# Designing a minibinder against a DUF3786 domain-containing protein

Our target was a DUF3786 domain-containing protein from a Bacillota bacterium.

Target sequence: MAMKEFSLDPKAGERLLAQSLGPIREELARMDPAQRARAAGGVWDGKNITLTCWDKDYTINYPELVAYCDGQEAGTFFQAILLHYLKNATGAPLTGRWVSLRELPDGLFYVQAFQSYTGGRLVRNTDEEGLKKACREVAALVGGSRGDLGDLFYSFPVLPRVLLGLVYWQGAEGFPPRISILFDAASSEYLPTDVLAIVGSFVTGQLLRAAR

Starting binder sequence: SDKADALGGEDIIGYAYASLQLQRYFYTRMVQSKSPEEFQEIVAEAYKILPNDQVDNVEEAARIELA

The predicted pose of the binder on its target:
Amino acid sequence: MAMKEFSLDPKAGERLLAQSLGPIREELARMDPAQRARAAGGVWDGKNITLTCWDKDYTINYPELVAYCDGQEAGTFFQAILLHYLKNATGAPLTGRWVSLRELPDGLFYVQAFQSYTGGRLVRNTDEEGLKKACREVAALVGGSRGDLGDLFYSFPVLPRVLLGLVYWQGAEGFPPRISILFDAASSEYLPTDVLAIVGSFVTGQLLRAAR
Amino acid sequence: SDKADALGGEDIIGYAYASLQLQRYFYTRMVQSKSPEEFQEIVAEAYKILPNDQVDNVEEAARIELA
């Protein structure tokens, strides 16, 4: 790890994420694009793989493996999650079972930082009405659904086989409220746990924006 | 923390990823340390870069692995 990569700042994180892309692109270029598209729940048209991610469709060209959205090259975050997803895709269907980050590979290692950047951030920066508004608006945007868990539950599709959930437990006397970001159990078939954690951070940011 | 709370968009994502990579980096160095003295030096270095609660969690995970 280079000296500048020892910094806890957004630019260092973006550079590290971008540095992961070269090896993934080389690996993907040696794979069958039609098979990768089928496993990922996308579409191969002879030149590009098309995948929905969040609220937009992305095209990933072959053999360069660069993701585009609305005619423009996607930012580092979307390049990273789309290419990691495409490389790791197994074809496993959504399970309908919810797991916490703790339950995923290496999850115990990451879970406290993850909670701080996701559920904790939401608790600190929203109230119950703002959270309900944000969940309704974001779910409408991405095709999410209300569910039955906790005092409030919404699911948010991020990728065809990566589904996130938000569970809210309202506080009581002596007990502060708690928000947790959960994953459909199939998610570990598609993304490594550290990438799933930054997907959770992305969804958190979208909810915070909508809550305002 | 207040710094992370002020970040938006891709900035929070970059911050989060840097945090996870630094935690992995320090965890790896801790479990590969060759003495209690080296272990503590790595912990002290981590406190200079990461929030205290993250260092505490990484250290605990490393001690469990070495046990």

Every structure and outcome here reflects a computer model's view of the interface, and none was measured in a lab.

## Trial 1: Y17->F, L22->F, L50->M

We began with Y17->F, L22->F and L50->M, and the predicted change in binding was a large decrease. In the binder's second helix, Y17 had rested against target G13, L16, L17, D194 and I198, and L22 against target F6 and L8. The loop residue L50 only grazed target L8. The variant could not be placed reliably, so we could not tell which substitution was responsible. The starting design remained the running best.

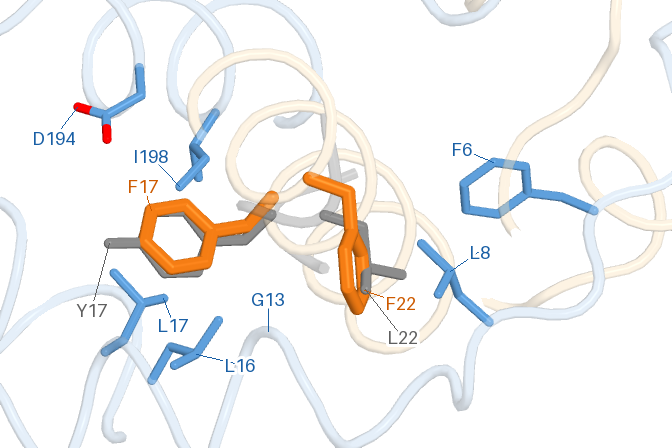
Y17->F and L22->F near target F6, L8, L16, L17, D194 and I198, with old side chains gray, new ones orange and target residues blue. The close-ups each come from a single predicted structure, whose polar contacts are dashed; only those that persist from model to model count as bonds in the text.

## Trial 2: Y15->A

Modelling Y15->A against the target placed it below the running best. The tyrosine, also in helix 2, had lain against target L8 and Y117. With alanine there, the model found no dependable binding position. Losing the ring probably removed surface that helped seat the helix, and we kept the tyrosine.

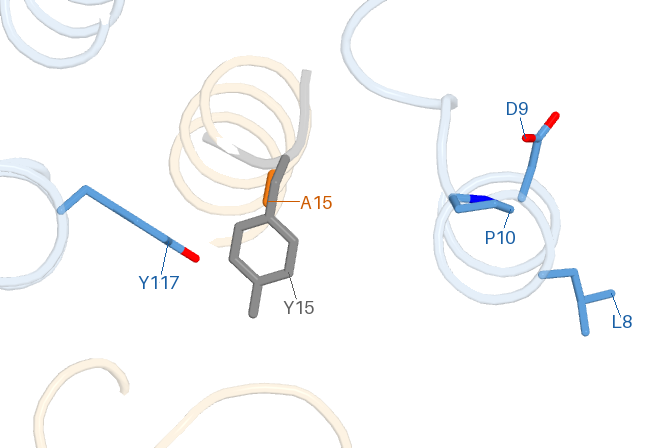
Y15->A with target L8, D9, P10 and Y117.

## Trial 3: Y17->F, A18->M, D53->T

Together, Y17->F, A18->M and D53->T were predicted to hurt binding badly. Binder A18 had sat at the edge of contact with target S7, L8, D9 and G13, while D53, in helix 4, just reached target Q112. The variant's placement was uncertain. Methionine may have crowded a space suited to alanine, but Y17 had also lost its hydroxyl again, and the effects could not be separated. None was kept.

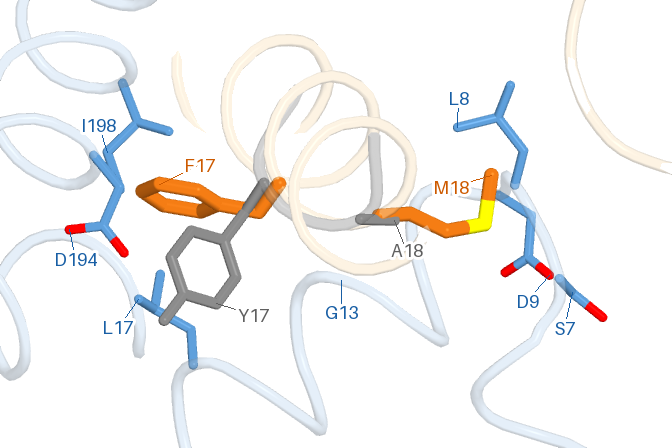
Y17->F and A18->M, laid onto the earlier design's pose, with target S7, L8, D9, G13, L17, D194 and I198.

## Trial 4: D53->S

Following D53->S, the binder was predicted to bind more strongly. Serine brushed target Q112 as lightly as aspartate had, and elsewhere binder Y25 lost its contact with target M1. So the contacts did not explain the gain. This variant became the running best, and S53 was carried forward.

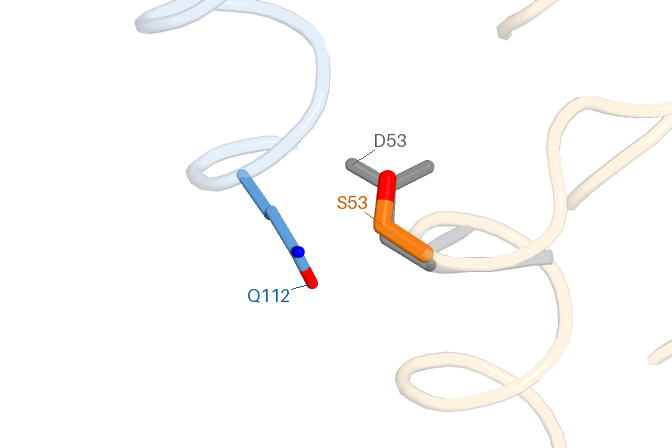
D53->S beside target Q112.

## Trial 5: L7->W

L7->W appeared detrimental to predicted binding. From the loop before helix 2, leucine had leaned on target P10 while making a backbone hydrogen bond with target R121. Tryptophan kept that bond but lost the P10 contact. Binder E10 gained a contact with target F77, but binder Y15 came away from target P10, and binder A18 from target L8. The bulky ring may have fitted this corner less well, and leucine stayed.

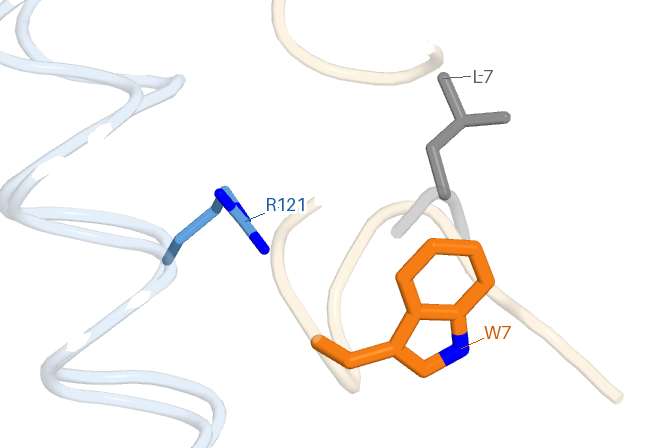
L7->W with target R121, the old binder laid onto the new pose.

## Trial 6: A4->V, L7->K, P51->Y

For A4->V, L7->K and P51->Y, the computed change in binding was a steep drop. Binder A4, in helix 1, had touched target Y117, L7 had met target P10, and P51, in a loop, had rested on target L8. No trustworthy complex emerged. Added bulk, a new charge or the loss of proline's rigidity could each have disturbed these close contacts, and the set was dropped.

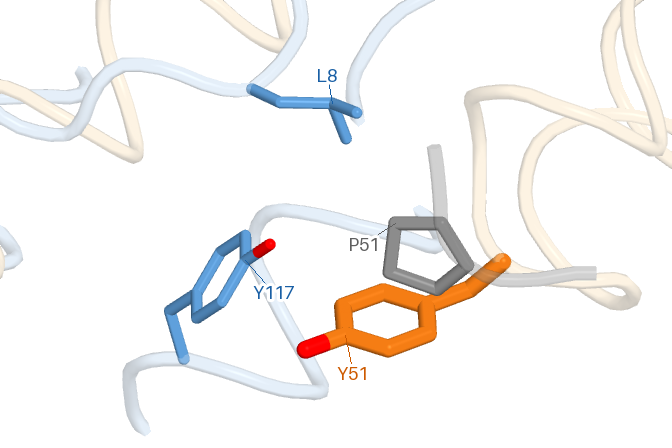
P51->Y with target L8 and Y117.

## Trial 7: Y15->F, Q23->S, L50->M

The model ranked Y15->F, Q23->S and L50->M far below the running best. Binder Y15 had contacted target L8, P10 and Y117. Q23, further along helix 2, had only skimmed target F109 and A113, as L50 had skimmed target L8. With the variant's position unresolved, the contacts offered no explanation, and the running best stood.

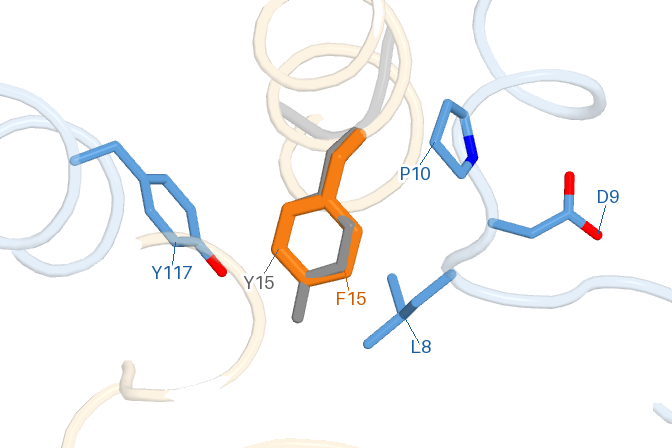
Y15->F among target L8, D9, P10 and Y117.

## Trial 8: D5->G, D11->E, I13->L

The combination of D5->G, D11->E and I13->L was predicted to weaken binding sharply. In helix 2, E11 still touched target P10, and L13 kept isoleucine's hydrophobic contacts with target F77, I198 and F202 while adding S201.

The visible damage lay mostly near the binder's N-terminus. Glycine erased the salt bridge from D5, in helix 1, to target R124. Binder A4 and Y15 both left target Y117, and binder L7 lost its backbone bond to target R121. That suggested a loosened anchor, although this trial did not isolate D5->G. Nothing was carried forward.

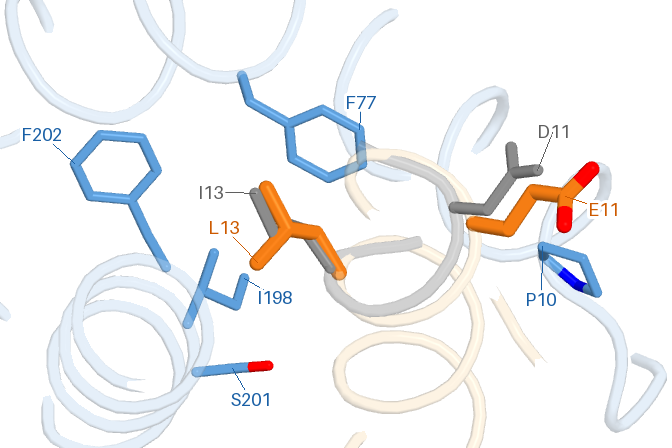
I13->L and D11->E with target P10, F77, I198, S201 and F202.

## Trial 9: L50->K

Following L50->K, the binder was expected to bind far more weakly. Leucine had made only glancing contact with target L8, yet with lysine the model could not settle on a binding position. So faint a contact hardly explained the result. Perhaps L50 helped shape the binder itself, which would also fit the poor showing of both sets containing L50->M. We kept leucine.

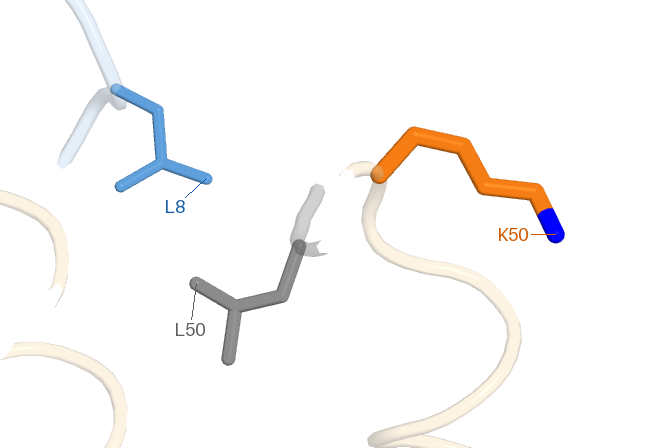
L50->K near target L8.

## Trial 10: I12->T, L22->F, S53->A

I12->T, L22->F and S53->A together appeared highly detrimental to predicted binding. Binder I12, in helix 2, had lain along target R121, L22 had nestled against target F6 and L8, and S53 had scarcely met target Q112. The variant had no reliable placement. Threonine offered less nonpolar surface and phenylalanine needed more room, but neither could be singled out. All three were discarded.

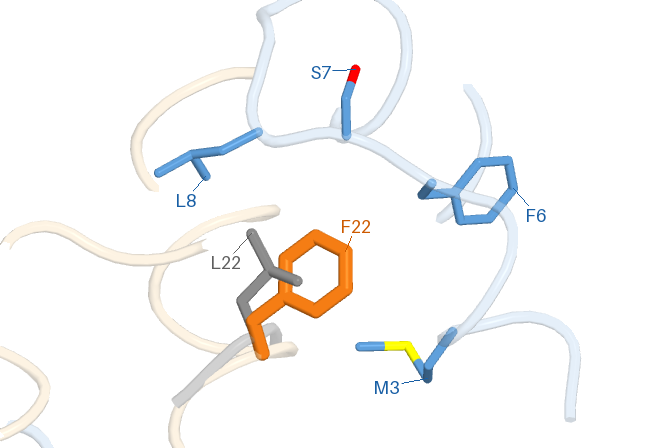
L22->F with target M3, F6, S7 and L8.

## Trial 11: Y15->F

For Y15->F alone, there was essentially no predicted change in binding. Phenylalanine preserved the contacts with target L8, P10 and Y117, and also reached target D9. Set beside the alanine result, this suggested that the ring mattered and the hydroxyl was dispensable. It also pointed toward Q23->S, L50->M or their combination with F15 as the trouble in trial 7. The running best kept Y15.

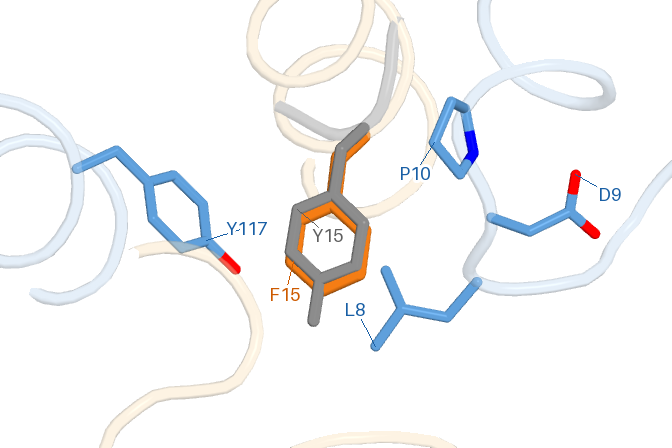
Y15->F beside target L8, D9, P10 and Y117.

## Trial 12: D5->Q

Modelling put D5->Q far below the running best. Aspartate had formed a salt bridge with target R124, and with glutamine the complex became uncertain. Glutamine can make hydrogen bonds, but like the glycine in trial 8 it has no negative charge to offer arginine. We inferred that the charge pair helped hold helix 1 in place, and D5 stayed.

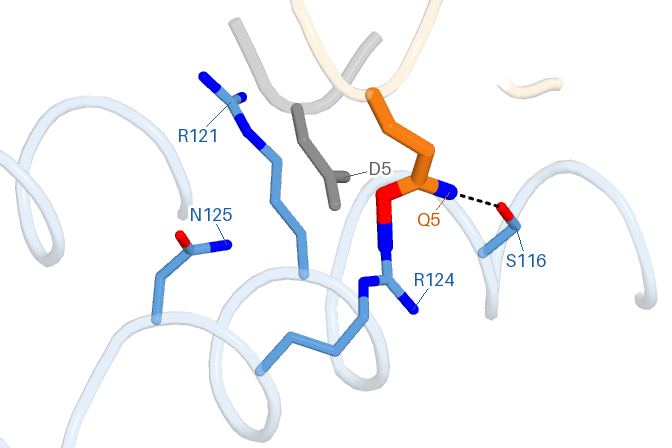
D5->Q with target S116, R121, R124 and N125.

## Trial 13: L7->K, Y15->D, L20->I

The L7->K, Y15->D and L20->I changes were predicted to do great harm to binding. Binder L7 and Y15 had both touched target P10, and L20, in helix 2, had pressed against target Y110 and D194. The model gave no convincing arrangement. Trading the ring at binder position 15 for a small acid was a plausible cause, though the other substitutions may have contributed. The running best was unchanged.

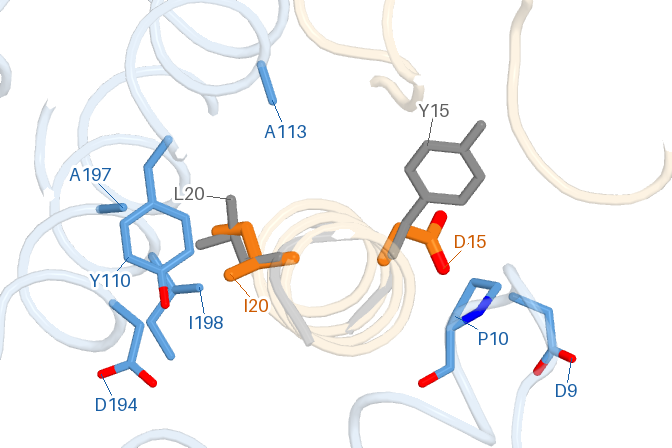
L20->I and Y15->D, laid onto the earlier design's pose, with target D9, P10, Y110, A113, D194, A197 and I198.

## Trial 14: Q54->H

Following Q54->H, the binder was predicted to bind much more strongly. In helix 4, glutamine had touched target A113 and hydrogen-bonded to target Y117. Histidine gave up that bond and lay against target Q112, A113 and Y117. Elsewhere, binder D5 gained a hydrogen bond to target N125, binder Y15 reached target D9, and binder A16 made a backbone hydrogen bond with target Y110.

A flat ring probably covered this stretch of target helix better and let the whole binder settle. H54 joined S53 in the new running best.

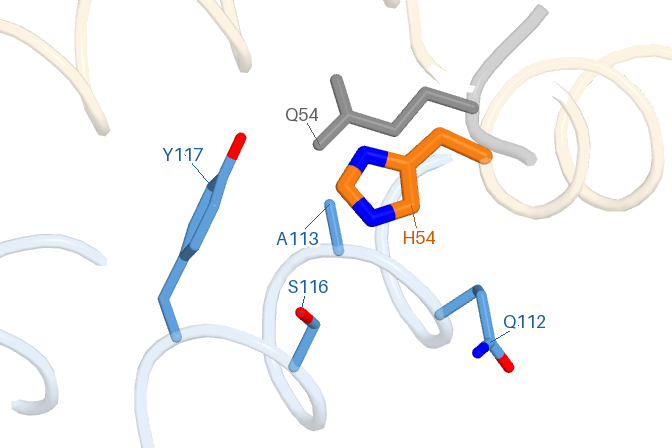
Q54->H with target Q112, A113, S116 and Y117.

## Trial 15: I12->W, Y17->F, N57->D

I12->W, Y17->F and N57->D appeared strongly detrimental to computed binding. Tryptophan kept the contact with target R121, and it added both packing against target Y117 and a hydrogen bond to that residue's backbone. Binder R24 also gained a salt bridge to target D106 and a contact with target Y110.

However, F17 lacked the hydrogen bond that Y17 had made to target D194 in the running best. D57, in helix 4, still touched target Q112 but lost asparagine's bonds to the backbone of target L108 and F109, plausibly because aspartate cannot donate them. Binder A4, Y15 and A16 also lost their links to target Y117, D9 and Y110, respectively. These losses may have outweighed the gains, and the set was not kept.

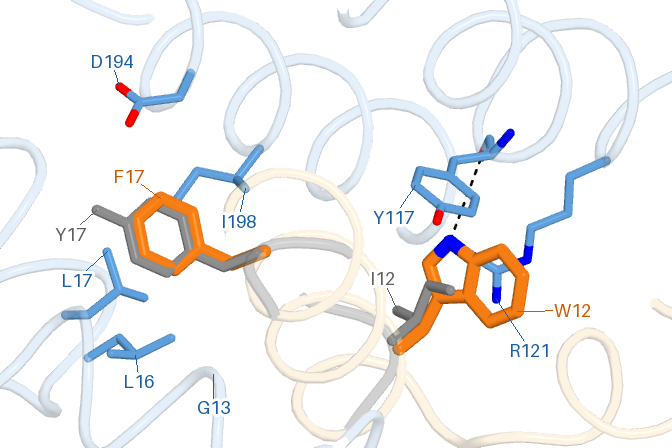
Y17->F and I12->W with target G13, L16, L17, Y117, R121, D194 and I198.

## Trial 16: Y25->E

For Y25->E, the predicted change in binding was a decrease. Toward the far end of helix 2, tyrosine had rested against target M3 and K4. Glutamate touched target F6 instead and formed no salt bridge with the lysine. A charged group was probably a poorer partner than a ring for this largely nonpolar patch, and Y25 remained.

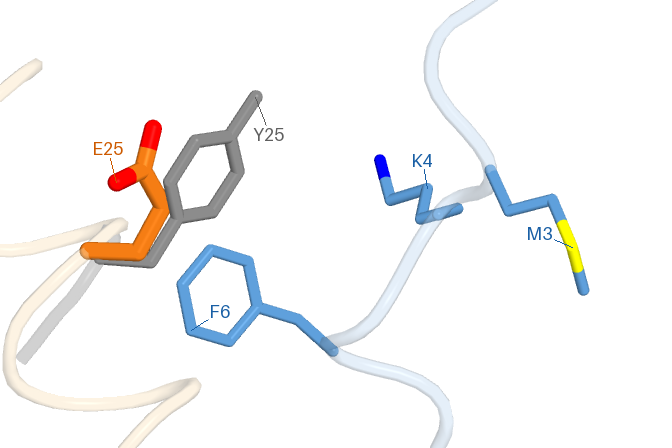
Y25->E with target M3, K4 and F6.

## Trial 17: I12->F, G14->N, I64->L

The model placed I12->F, G14->N and I64->L above the running best. Phenylalanine extended isoleucine's contact with target R121 to target Y117 and S201. Nearby in helix 2, N14 sat against target P10, G13 and E14, which glycine had only approached. In helix 4, L64 made no lasting target contact, where isoleucine had grazed target L108. Binder D5 also gained a backbone hydrogen bond with target R121.

Fuller packing early in helix 2 was a reasonable explanation, though no substitution could take the credit alone. All three were kept.

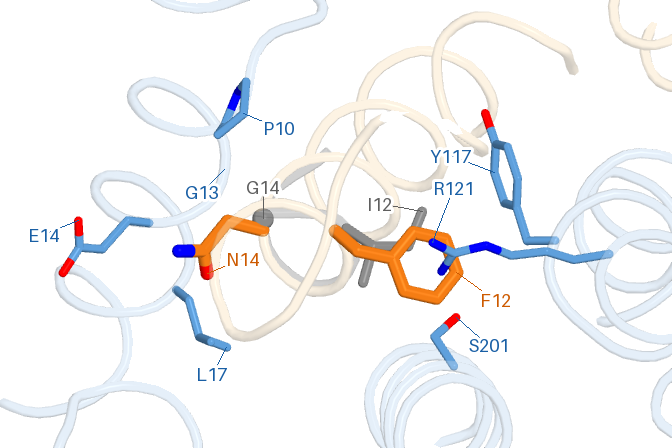
G14->N and I12->F with target P10, G13, E14, L17, Y117, R121 and S201.

## The final design

That variant was the overall best, carrying I12->F, G14->N, D53->S, Q54->H and I64->L. Its predicted binding was far better than the starting design's, and the model was confident about its interface.

Final binder sequence: SDKADALGGEDFINYAYASLQLQRYFYTRMVQSKSPEEFQEIVAEAYKILPNSHVDNVEEAARLELA

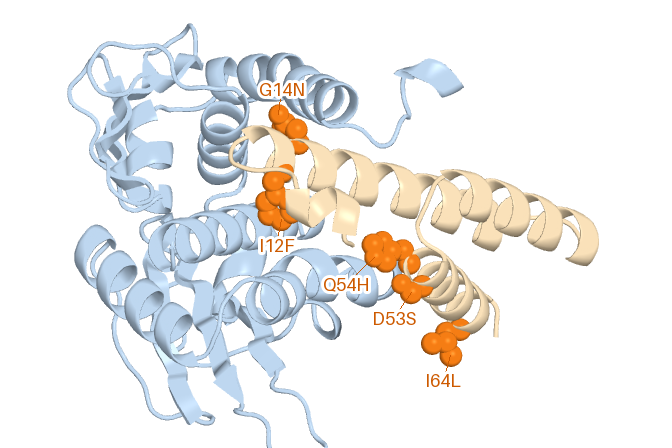
The whole final complex, with the target pale blue, the binder pale orange and side chains that differ from the start as orange spheres.

## What this target wanted from a binder

The predictions favored a long helix 2 carrying most of the interface. Nonpolar side chains at binder positions 13, 20 and 22 met target F77, I198 and F202, target Y110, and target F6 and L8, respectively. Binder Y17, Q21 and R24 gathered around target D194, with Q21 supplying a hydrogen bond and R24 a salt bridge. Rings were preferred at binder position 15, where tyrosine and phenylalanine served about equally, and at position 25.

Target Y117 was a hub, contacted by binder A4, F12, Y15, A16, S19 and H54. Histidine at 54 gave the largest predicted gain from a lone substitution, and serine was favored over aspartate at 53. The model also preferred an acid at binder position 5, facing target R124, and leucine at 7 and 50. Support for binder F12, N14 and the hydrogen bond donor N57 came only from combined substitutions.

The predictions argued against removing the charge at binder position 5, stripping the ring from 15 or 25, and placing tryptophan at 7 or lysine at 50. Y17->F and L22->F also called for caution, since every variant containing either was predicted to bind far worse, although neither was tried alone.